User: The target is a LytTR family DNA-binding domain-containing protein from Pygmaiobacter massiliensis, and the binder is a nanobody.
Target: MGKQPIPVSHILYIESDKRLAVFHLIKEERERFSYYEKLSVLTAQLEPFGFLRIQKSFLVNMEHIVSLTPESVILSNSTALPISRQNSKMVLKIYATWKRAHKFT
Starting nanobody: EVQLQASGGGLVQAGGSLRLSCAASGRTFSIKAMAWFRQAPGKEREFVTAITLNPPIASYTDSVKGRFTISRDNAKNTVYLEMNSLKPEDTAVYYCATGDPNKGKSVTYASNLDYWGQGTQVTVSS

This is the structural model for those sequences.
């Protein structure tokens, strides 16, 4: 890990790949980095900072959501990620509440 | 038992810069996140920014994004808040605090933070 922390606004989403947590970035020299960690641990750490677990493999930064349907989320870089059927209603409700409290541009 | 010492406040003209420091001592290995809050006269204490330890992630309230930068020197157990492009509405007493975000408690709420430093006054004149 480098000396400088990564600003939350520079993280698009985090995915689980085998035993690695893979951070997908913007405005950084690298597009991603990874290290050994469970996504469940990162979910607990990052939900207070506006991250939303949309399914077991994806933890998404709500700041970067530009479109949300029951089936998928579209991020500011046009990435599309699936939402679990089981959690679709909960994800939509959480995002709607967050969106009302925080304005997007 | 953690002790926090905030410093670096002062009087500055609008558009100017200040750098705040928060030095931690005591049982510092137990610190999982460090946060800055501010309180203007007659207002409630509000969240400004926080940094987590692992991974090191920085979060900012909307009004300071792009102007303030939180950083950390692990060797000195010190967190810095570099404030640029200061505005009169940034005038407040700034407090640093610690907590454990992994206990399911948001560090954006002051009531969830376990240890607090003394405040340092920042005054931005127009």
């Amino acid at each position: 890990m480098g000396k400088q922390p990564i600003p939350v606004s520079h993280i698009l989403y985090i995915e689980s790949d085998k035993r690695l947590a893979v951070f997908h970035l913007i405005k950084e020299e690298r597009e991603r980095f990874s290290y050994y960690e469970k996504l469940s641990v990162l979910t607990a750490q990052l939900e207070p900072f506006g991250f939303l677990r949309i399914q077991k493999s994806f933890l998404v930064n709500m700041e970067h959501i530009v479109s949300l349907t029951p089936e998928s989320v579209i991020l500011s870089n046009s990435t599309a990620l699936p939402i679990s059927r089981q959690n679709s209603k909960m994800v939509l409700k959480i995002y709607a509440t967050w969106k009302r409290a925080h304005k997007f541009t | 038992e953690v002790q926090l010492q905030a410093s670096g406040g002062g009087l500055v003209q609008a558009g100017g810069s200040l750098r705040l420091s928060c030095a931690a001592s005591g049982r510092t290995f137990s610190i999982k996140a460090m946060a800055w809050f501010r309180q203007a006269p007659g207002k409630e204490r509000e969240f400004v920014t926080a940094i987590t330890l692992n991974p090191p992630i920085a979060s900012y309230t909307d009004s300071v994004k792009g102007r303030f930068t939180i950083s950390r020197d692990n060797a000195k157990n010190t967190v810095y808040l570099e404030m640029n492009s200061l505005k009169p509405e940034d005038t407040a007493v700034y407090y640093c605090a610690t907590g454990d975000p992994n206990k399911g408690k948001s560090v954006t709420y002051a009531s969830n933070l376990d240890y607090w430093g003394q405040g340092t006054q920042v005054t931005v004149s127009s």
Where does the nanobody sit?

Expert: Residues are numbered sequentially along each chain. The binder's CDR2 lies across a mostly greasy surface. Its A50, T52 and S59 touch the target's F49, P55 rests on F23 and Y35, and I57 reaches V8, I11 and L46. The backbones of P56 and A58 hydrogen-bond with the target's I6 and V8. From CDR3, V107 also touches F49. No experiment stands behind any of this: the structures and the effects on binding are all model predictions.

User: What does P55L do?

Expert: P55, in CDR2, lies against the target's aromatic F23 and Y35. With leucine there, predicted binding is improved, and this design becomes the template. L55 keeps both contacts. Elsewhere, the binder's A33 now touches F49, and V107 gains a backbone hydrogen bond with P48. Leucine's larger, more flexible greasy side chain probably suits this aromatic patch better than proline's compact ring.

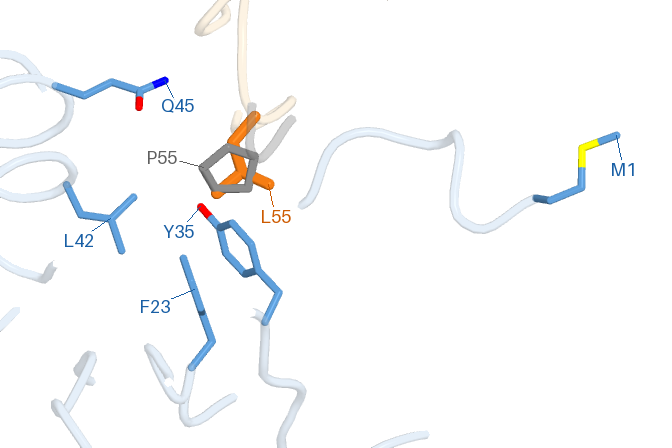
P55L, with the old side chain in gray, the new one in orange and target residues in blue, including F23, Y35 and L42. Each close-up shows one of several predicted models, with close polar atoms joined by dashes; a bond that most other predictions lack is treated as absent in the text.

User: Next, two CDR3 substitutions on that template: S106M and Y109W.

Expert: S106 sits near the target's P48 and H102 without packing firmly, and Y109 is similarly loose beside A101 and H102. Predicted affinity decreases, so the template stays as it was. M106 now presses on P48, W109 covers P48 and F49, and the binder's N54 gains a hydrogen bond to Q45. But V107 loses both its backbone bond with P48 and its contact with F49. The two bulky side chains may be taking V107's place, though the pair can't be separated here.

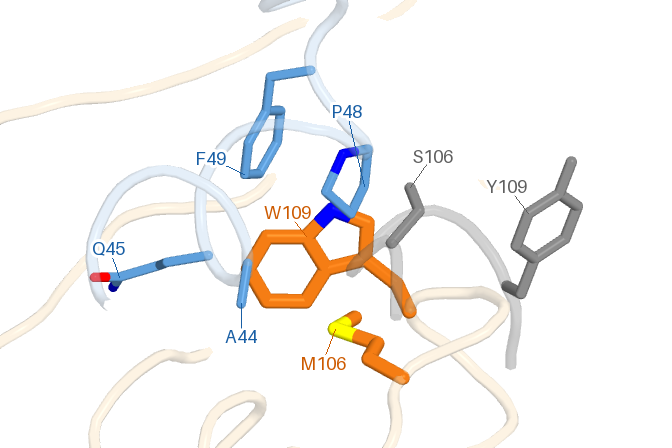
S106M and Y109W near the target's P48 and F49, with the old binder laid onto the new pose.

User: And A50P, T52I, P101K and S106F together?

Expert: In the template, A50 and T52 of CDR2 both touch the target's F49, while P101 and S106 of CDR3 lie loosely near P48, S106 also near H102. The modelled interface deteriorates badly, to the point that the model no longer places the binder with confidence. The template is kept. There are no reliable new contacts to read, and four substitutions at once leave the cause open. Proline at 50 is one suspect, since it restricts the backbone.

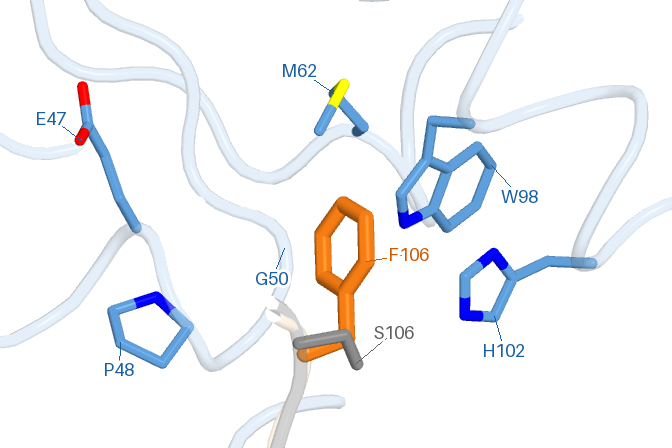
S106F, one of four substitutions in this design, near the target's P48 and H102.

User: What about I57V, N102G, G104K and K105D?

Expert: I57, in CDR2, fills a greasy pocket formed by the target's V8, I11, F23 and L46. The other three are in CDR3: N102 has no steady contact, G104 is near E47, and K105 is near P48. The modelled interface improves, and this design is the new template. V57 keeps V8, I11 and L46 but gives up F23. K104 now packs on E47, a plausible gain because their charges are opposite. G102 still touches nothing steadily, and D105 stays at the edge of P48. The credit can't be divided among the four.

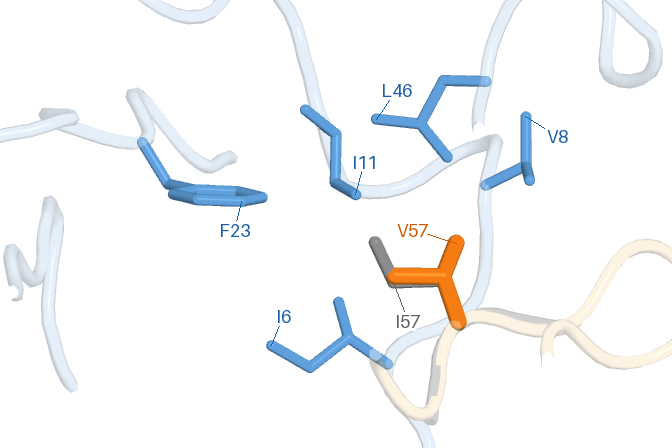
I57V in the pocket formed by the target's V8, I11, F23 and L46.

User: Y109F removes only a hydroxyl. How does it fare?

Expert: Y109, in CDR3, packs on the target's H102. Predicted binding is sharply reduced, and the template doesn't change. The whole pose shifts: F109 moves onto P48 and F49, the binder's P101 also settles on P48, and V107 loses its backbone bond with P48 and its contact with F49. Without its polar hydroxyl, the ring is greasier, which may draw it to the patch V107 had occupied.

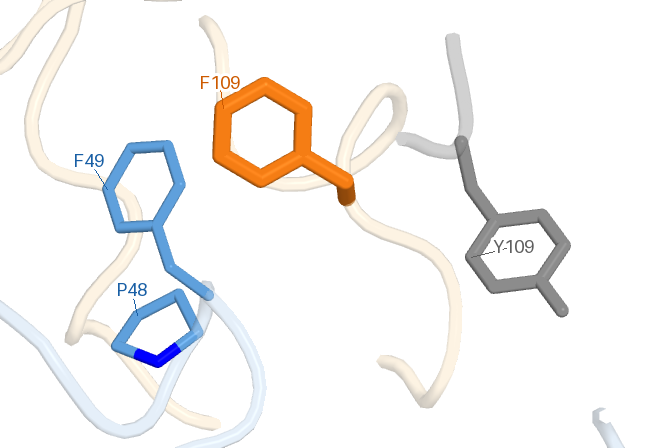
Y109F near the target's P48 and F49, with the old binder laid onto the new pose.

User: Then K32N with T52V.

Expert: K32, in CDR1, has no steady contact, while T52, in CDR2, touches the target's F49. Here predicted affinity increases, and both substitutions are carried forward. N32's side chain hydrogen-bonds to the backbone of Q45 and packs on that residue. V52 stays on F49, where a greasier side chain plausibly fits better. There is some cost: P56 loses P5, and V57 loses L46. Which substitution matters more is unknown.

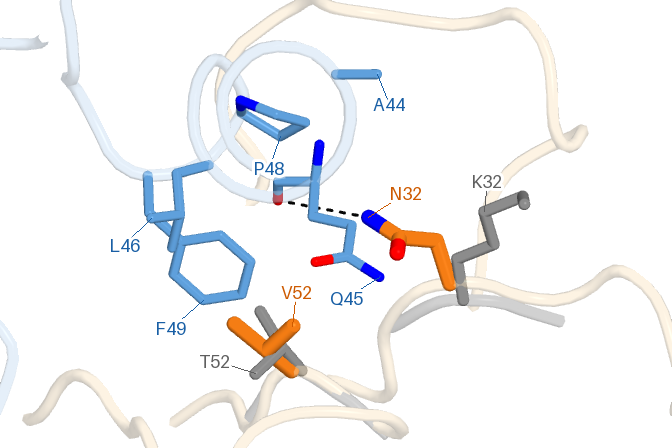
T52V and K32N near the target's Q45 and F49.

User: Does D105G matter?

Expert: D105, in CDR3, only skirts the target's P48. Predicted binding is essentially unchanged, so the template stands. G105 remains just as marginal, while the binder's P101 now packs on P48. The acid's charge probably does little here, as its only neighbor is an uncharged proline.

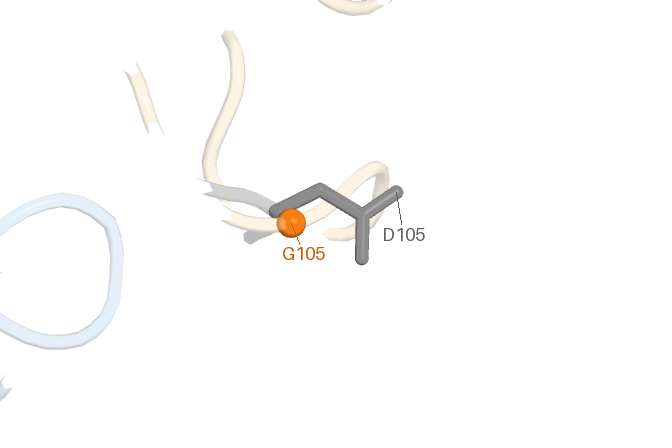
D105G, with no target residue close enough to be drawn.

User: Try V57Y, A58Q, S59H and S106P.

Expert: Three of these are neighbors in CDR2. V57 packs on the target's V8 and I11; A58 touches P5 and makes backbone hydrogen bonds with I6 and V8; S59 touches V8 and F49. S106, in CDR3, is loosely near P48. The modelled interface deteriorates severely, again with no dependable placement, and the template is retained. Much larger side chains at 57, 58 and 59 may crowd a closely packed stretch, but this design can't say which one does the damage.

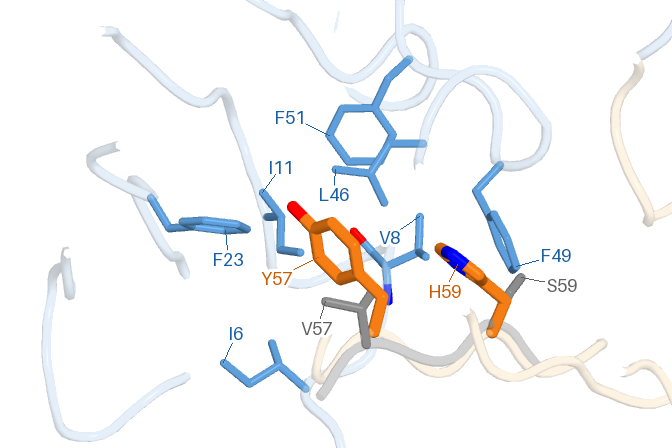
V57Y and S59H near the target's V8, I11 and F49, laid onto the earlier design's pose.

User: What if only A58 changes, to leucine?

Expert: A58 offers a small side chain against the target's P5 and backbone hydrogen bonds with I6 and V8. A58L comes out with reduced predicted binding and isn't adopted. L58 keeps all of that and adds P7, while V107 gains P48 and Y109 gains A101. The one listed loss is S59's contact with F49. Leucine's bulk may disturb its neighbor, at a cost the extra contacts don't repay.

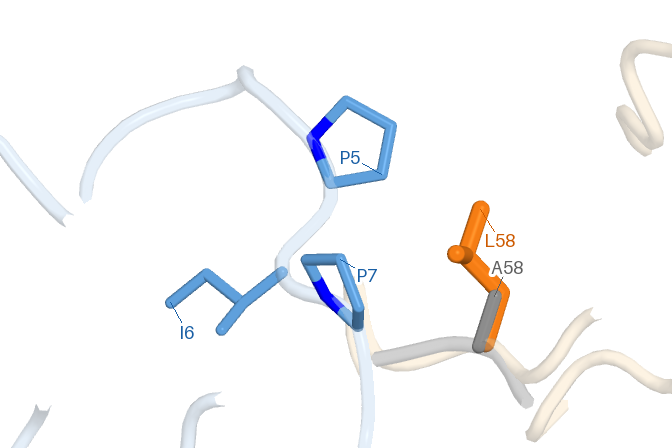
A58L beside the target's P5, I6 and P7.

User: And S59I?

Expert: S59, in CDR2, packs on the target's V8 and F49. Despite isoleucine's greasy character, predicted affinity decreases, and serine stays in the template. I59 touches the same two residues, so the contacts don't explain the loss.

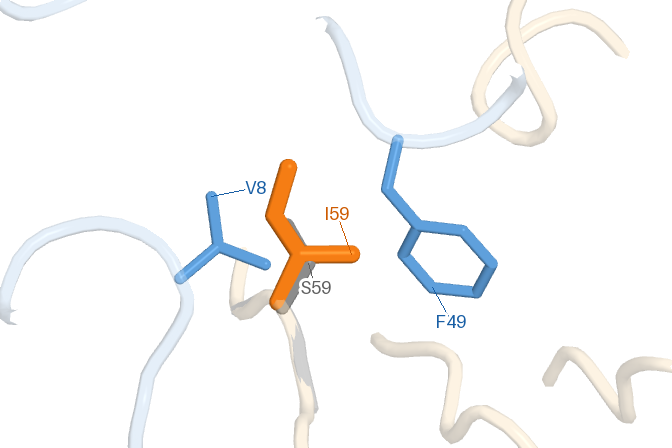
S59I against the target's V8 and F49.

User: G99Q, in CDR3?

Expert: G99 has no steady contact with the target. Predicted binding is improved, and Q99 joins the template. Yet the new side chain only grazes P48, and no other contact changes. The reason isn't visible at the interface.

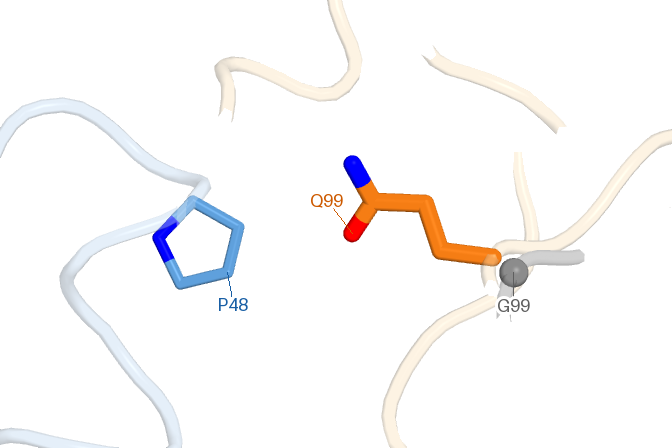
G99Q near the target's P48.

User: M34V, in CDR1?

Expert: M34 doesn't steadily touch the target either. Predicted affinity is about the same, and the template keeps methionine. V34 makes no contact of its own, and the binder's I51 loses its contact with P5. With both side chains away from the target, a small effect is unsurprising.

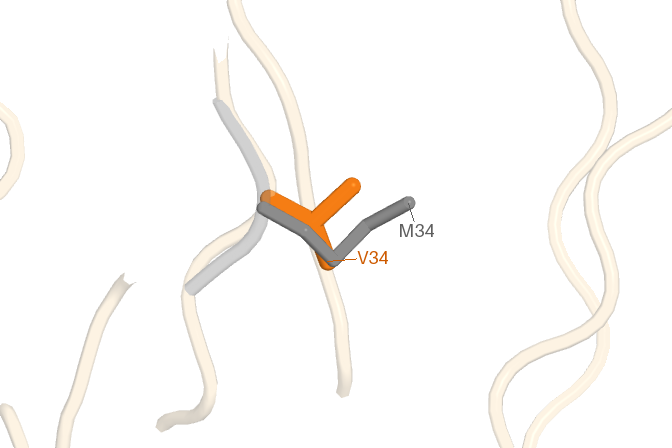
M34V, with no target residue close enough to be drawn.

User: Back to 109, this time Y109R.

Expert: In the current template, Y109's side chain hydrogen-bonds to the backbone of the target's A101 and packs on A101 and H102. Even so, predicted binding is level with the template, which keeps tyrosine. R109 lies only loosely near A101. The tyrosine's own contacts therefore seem to count for little. Unlike phenylalanine, arginine is strongly polar and isn't drawn onto P48 and F49, which may be why it is tolerated.

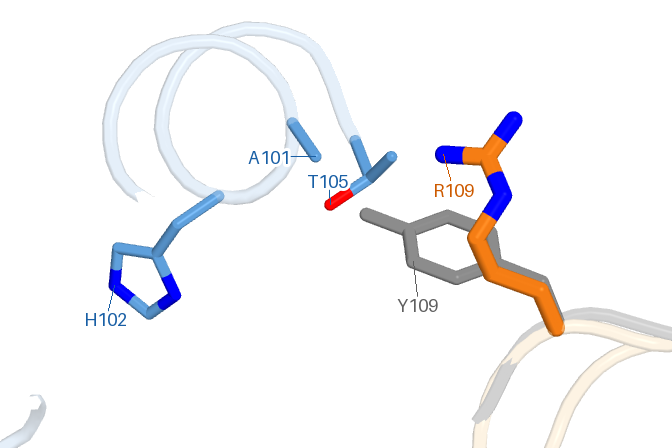
Y109R near the target's A101 and H102.

User: D100R reverses a charge in CDR3. Does that register?

Expert: D100 has no steady contact with the target. There is no real change in predicted affinity, and the template remains. R100 makes no steady contact either, though P56 loses its touch on M1. A charge swap probably matters little where nothing on the target is close.

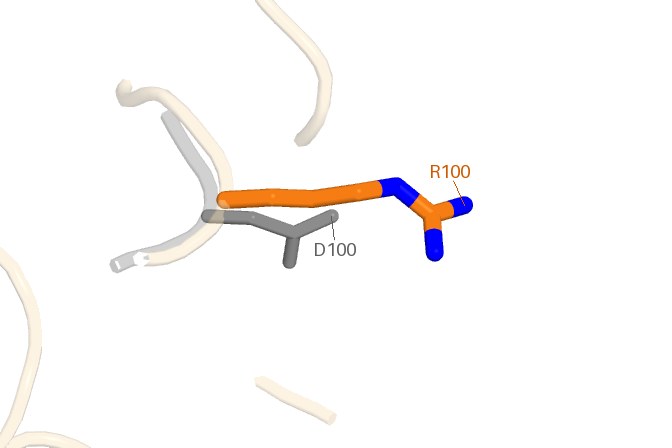
D100R, with no target residue close enough to be drawn.

User: Now V57Y alone.

Expert: V57 packs on the target's V8 and I11. On its own, tyrosine makes the modelled interface deteriorate drastically, so valine stays. Y57 packs on I6, I11 and F23 but gives up V8. Around it, L55 swaps F23 for Q45, and N32 loses both its hydrogen bond and its packing at Q45. The large ring probably crowds L55 away from F23. This also makes V57Y a likely contributor to the earlier four-substitution failure, without clearing its partners.

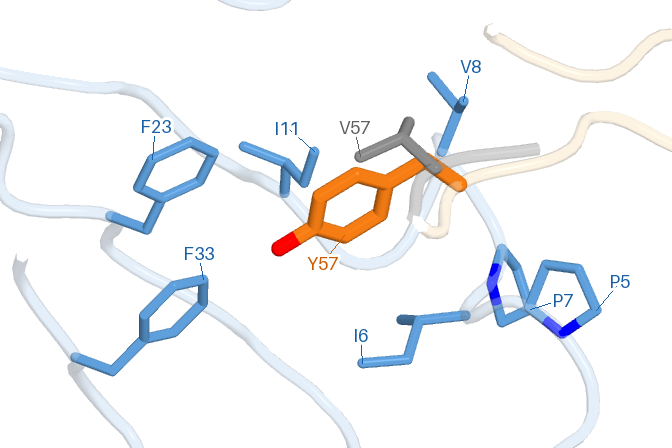
V57Y among the target's I6, V8, I11 and F23.

User: A33P, V52N, D105K and T108Y?

Expert: A33 and V52 both touch the target's F49, D105 skirts P48, and T108 is loosely near H102. Predicted binding is greatly reduced, and the template is unaltered. That comes despite new polar contacts: N52 hydrogen-bonds to Q45 and to its backbone while still touching F49, and Y108 bonds to F49's backbone and packs on F49 and H102. P33 stays on F49, and K105 stays near P48. Meanwhile, N32 trades its bond to Q45's backbone for one to Q45 itself and no longer packs there, and L55 again leaves F23 for Q45. Losing that greasy contact may outweigh the added hydrogen bonds, but no single substitution can be blamed.

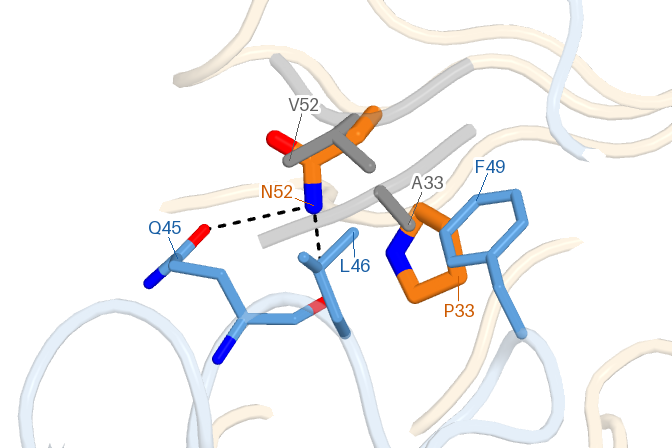
V52N and A33P near the target's Q45 and F49.

User: And A50M, N54H, V57F and Y109D?

Expert: A50 touches the target's F49, N54 sits near Q45, V57 packs on V8 and I11, and Y109 holds A101 and H102. Predicted affinity decreases heavily, with no trustworthy placement, and the template is kept. Phenylalanine at 57 is a large aromatic, as tyrosine was, so crowding is a fair suspicion, but the other three substitutions may share the blame.

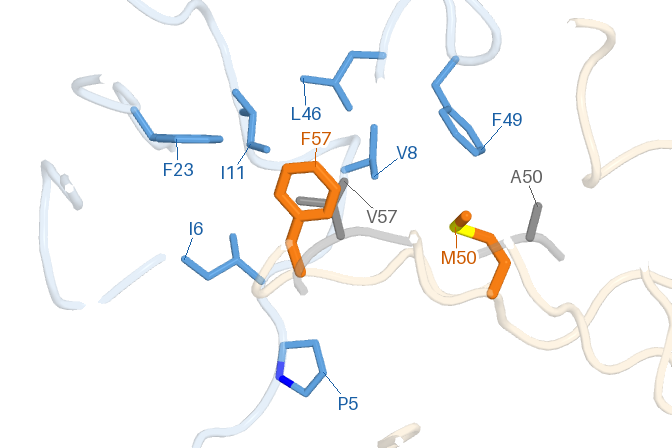
V57F and A50M near the target's V8, I11 and F49.

User: So which design is best overall?

Expert: The template that took in G99Q. It carries K32N, T52V, P55L, I57V, G99Q, N102G, G104K and K105D, and its predicted binding is far better than the start's, with a confidently modelled interface.
Best design: EVQLQASGGGLVQAGGSLRLSCAASGRTFSINAMAWFRQAPGKEREFVTAIVLNLPVASYTDSVKGRFTISRDNAKNTVYLEMNSLKPEDTAVYYCATQDPGKKDSVTYASNLDYWGQGTQVTVSS

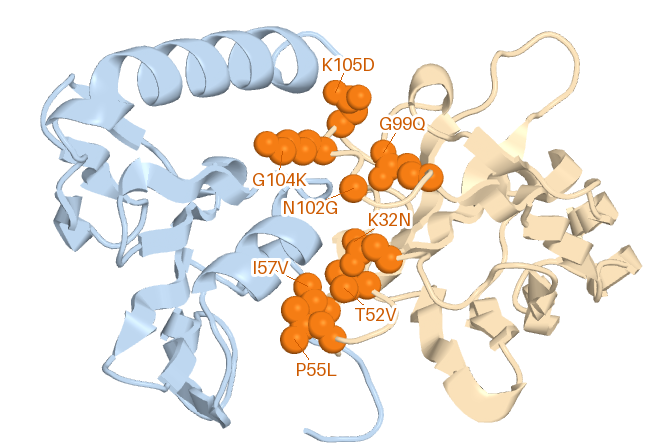
The whole final complex, with the target in pale blue, the binder in pale orange and the side chains that differ from the start as orange spheres.

User: What does this target want from a binder?

Expert: The predictions favor a compact, greasy CDR2. Position 55 wants a flexible greasy side chain: leucine reaches the target's F23, Y35, L42 and L46. Position 57 wants a modest branched one such as valine against V8 and I11; tyrosine is strongly disfavored. At 58, alanine beats leucine while its backbone bonds with I6 and V8, and at 59, serine beats isoleucine.

F49 is the central greasy contact, met by A33, A50, V52, S59 and V107. Small side chains serve at 33 and 50, and valine serves at 52, though alternatives at these three positions were only seen in combinations. V107 also holds P48 through its backbone, so avoid neighbors that displace it: phenylalanine at 109 does, and the S106M and Y109W pair does too. Tyrosine or arginine at 109 is acceptable.

Around the rim, polar groups look useful: asparagine at 32 for Q45's backbone and lysine at 104 for E47, both probable rather than proven, since each arrived with other substitutions. Glutamine at 99 helps for reasons the contacts don't show. Positions 34, 100 and 105 tolerate the single changes seen here. Above all, more contacts or hydrogen bonds don't guarantee better predicted binding; keeping L55, V57 and V107 in place appears to matter more.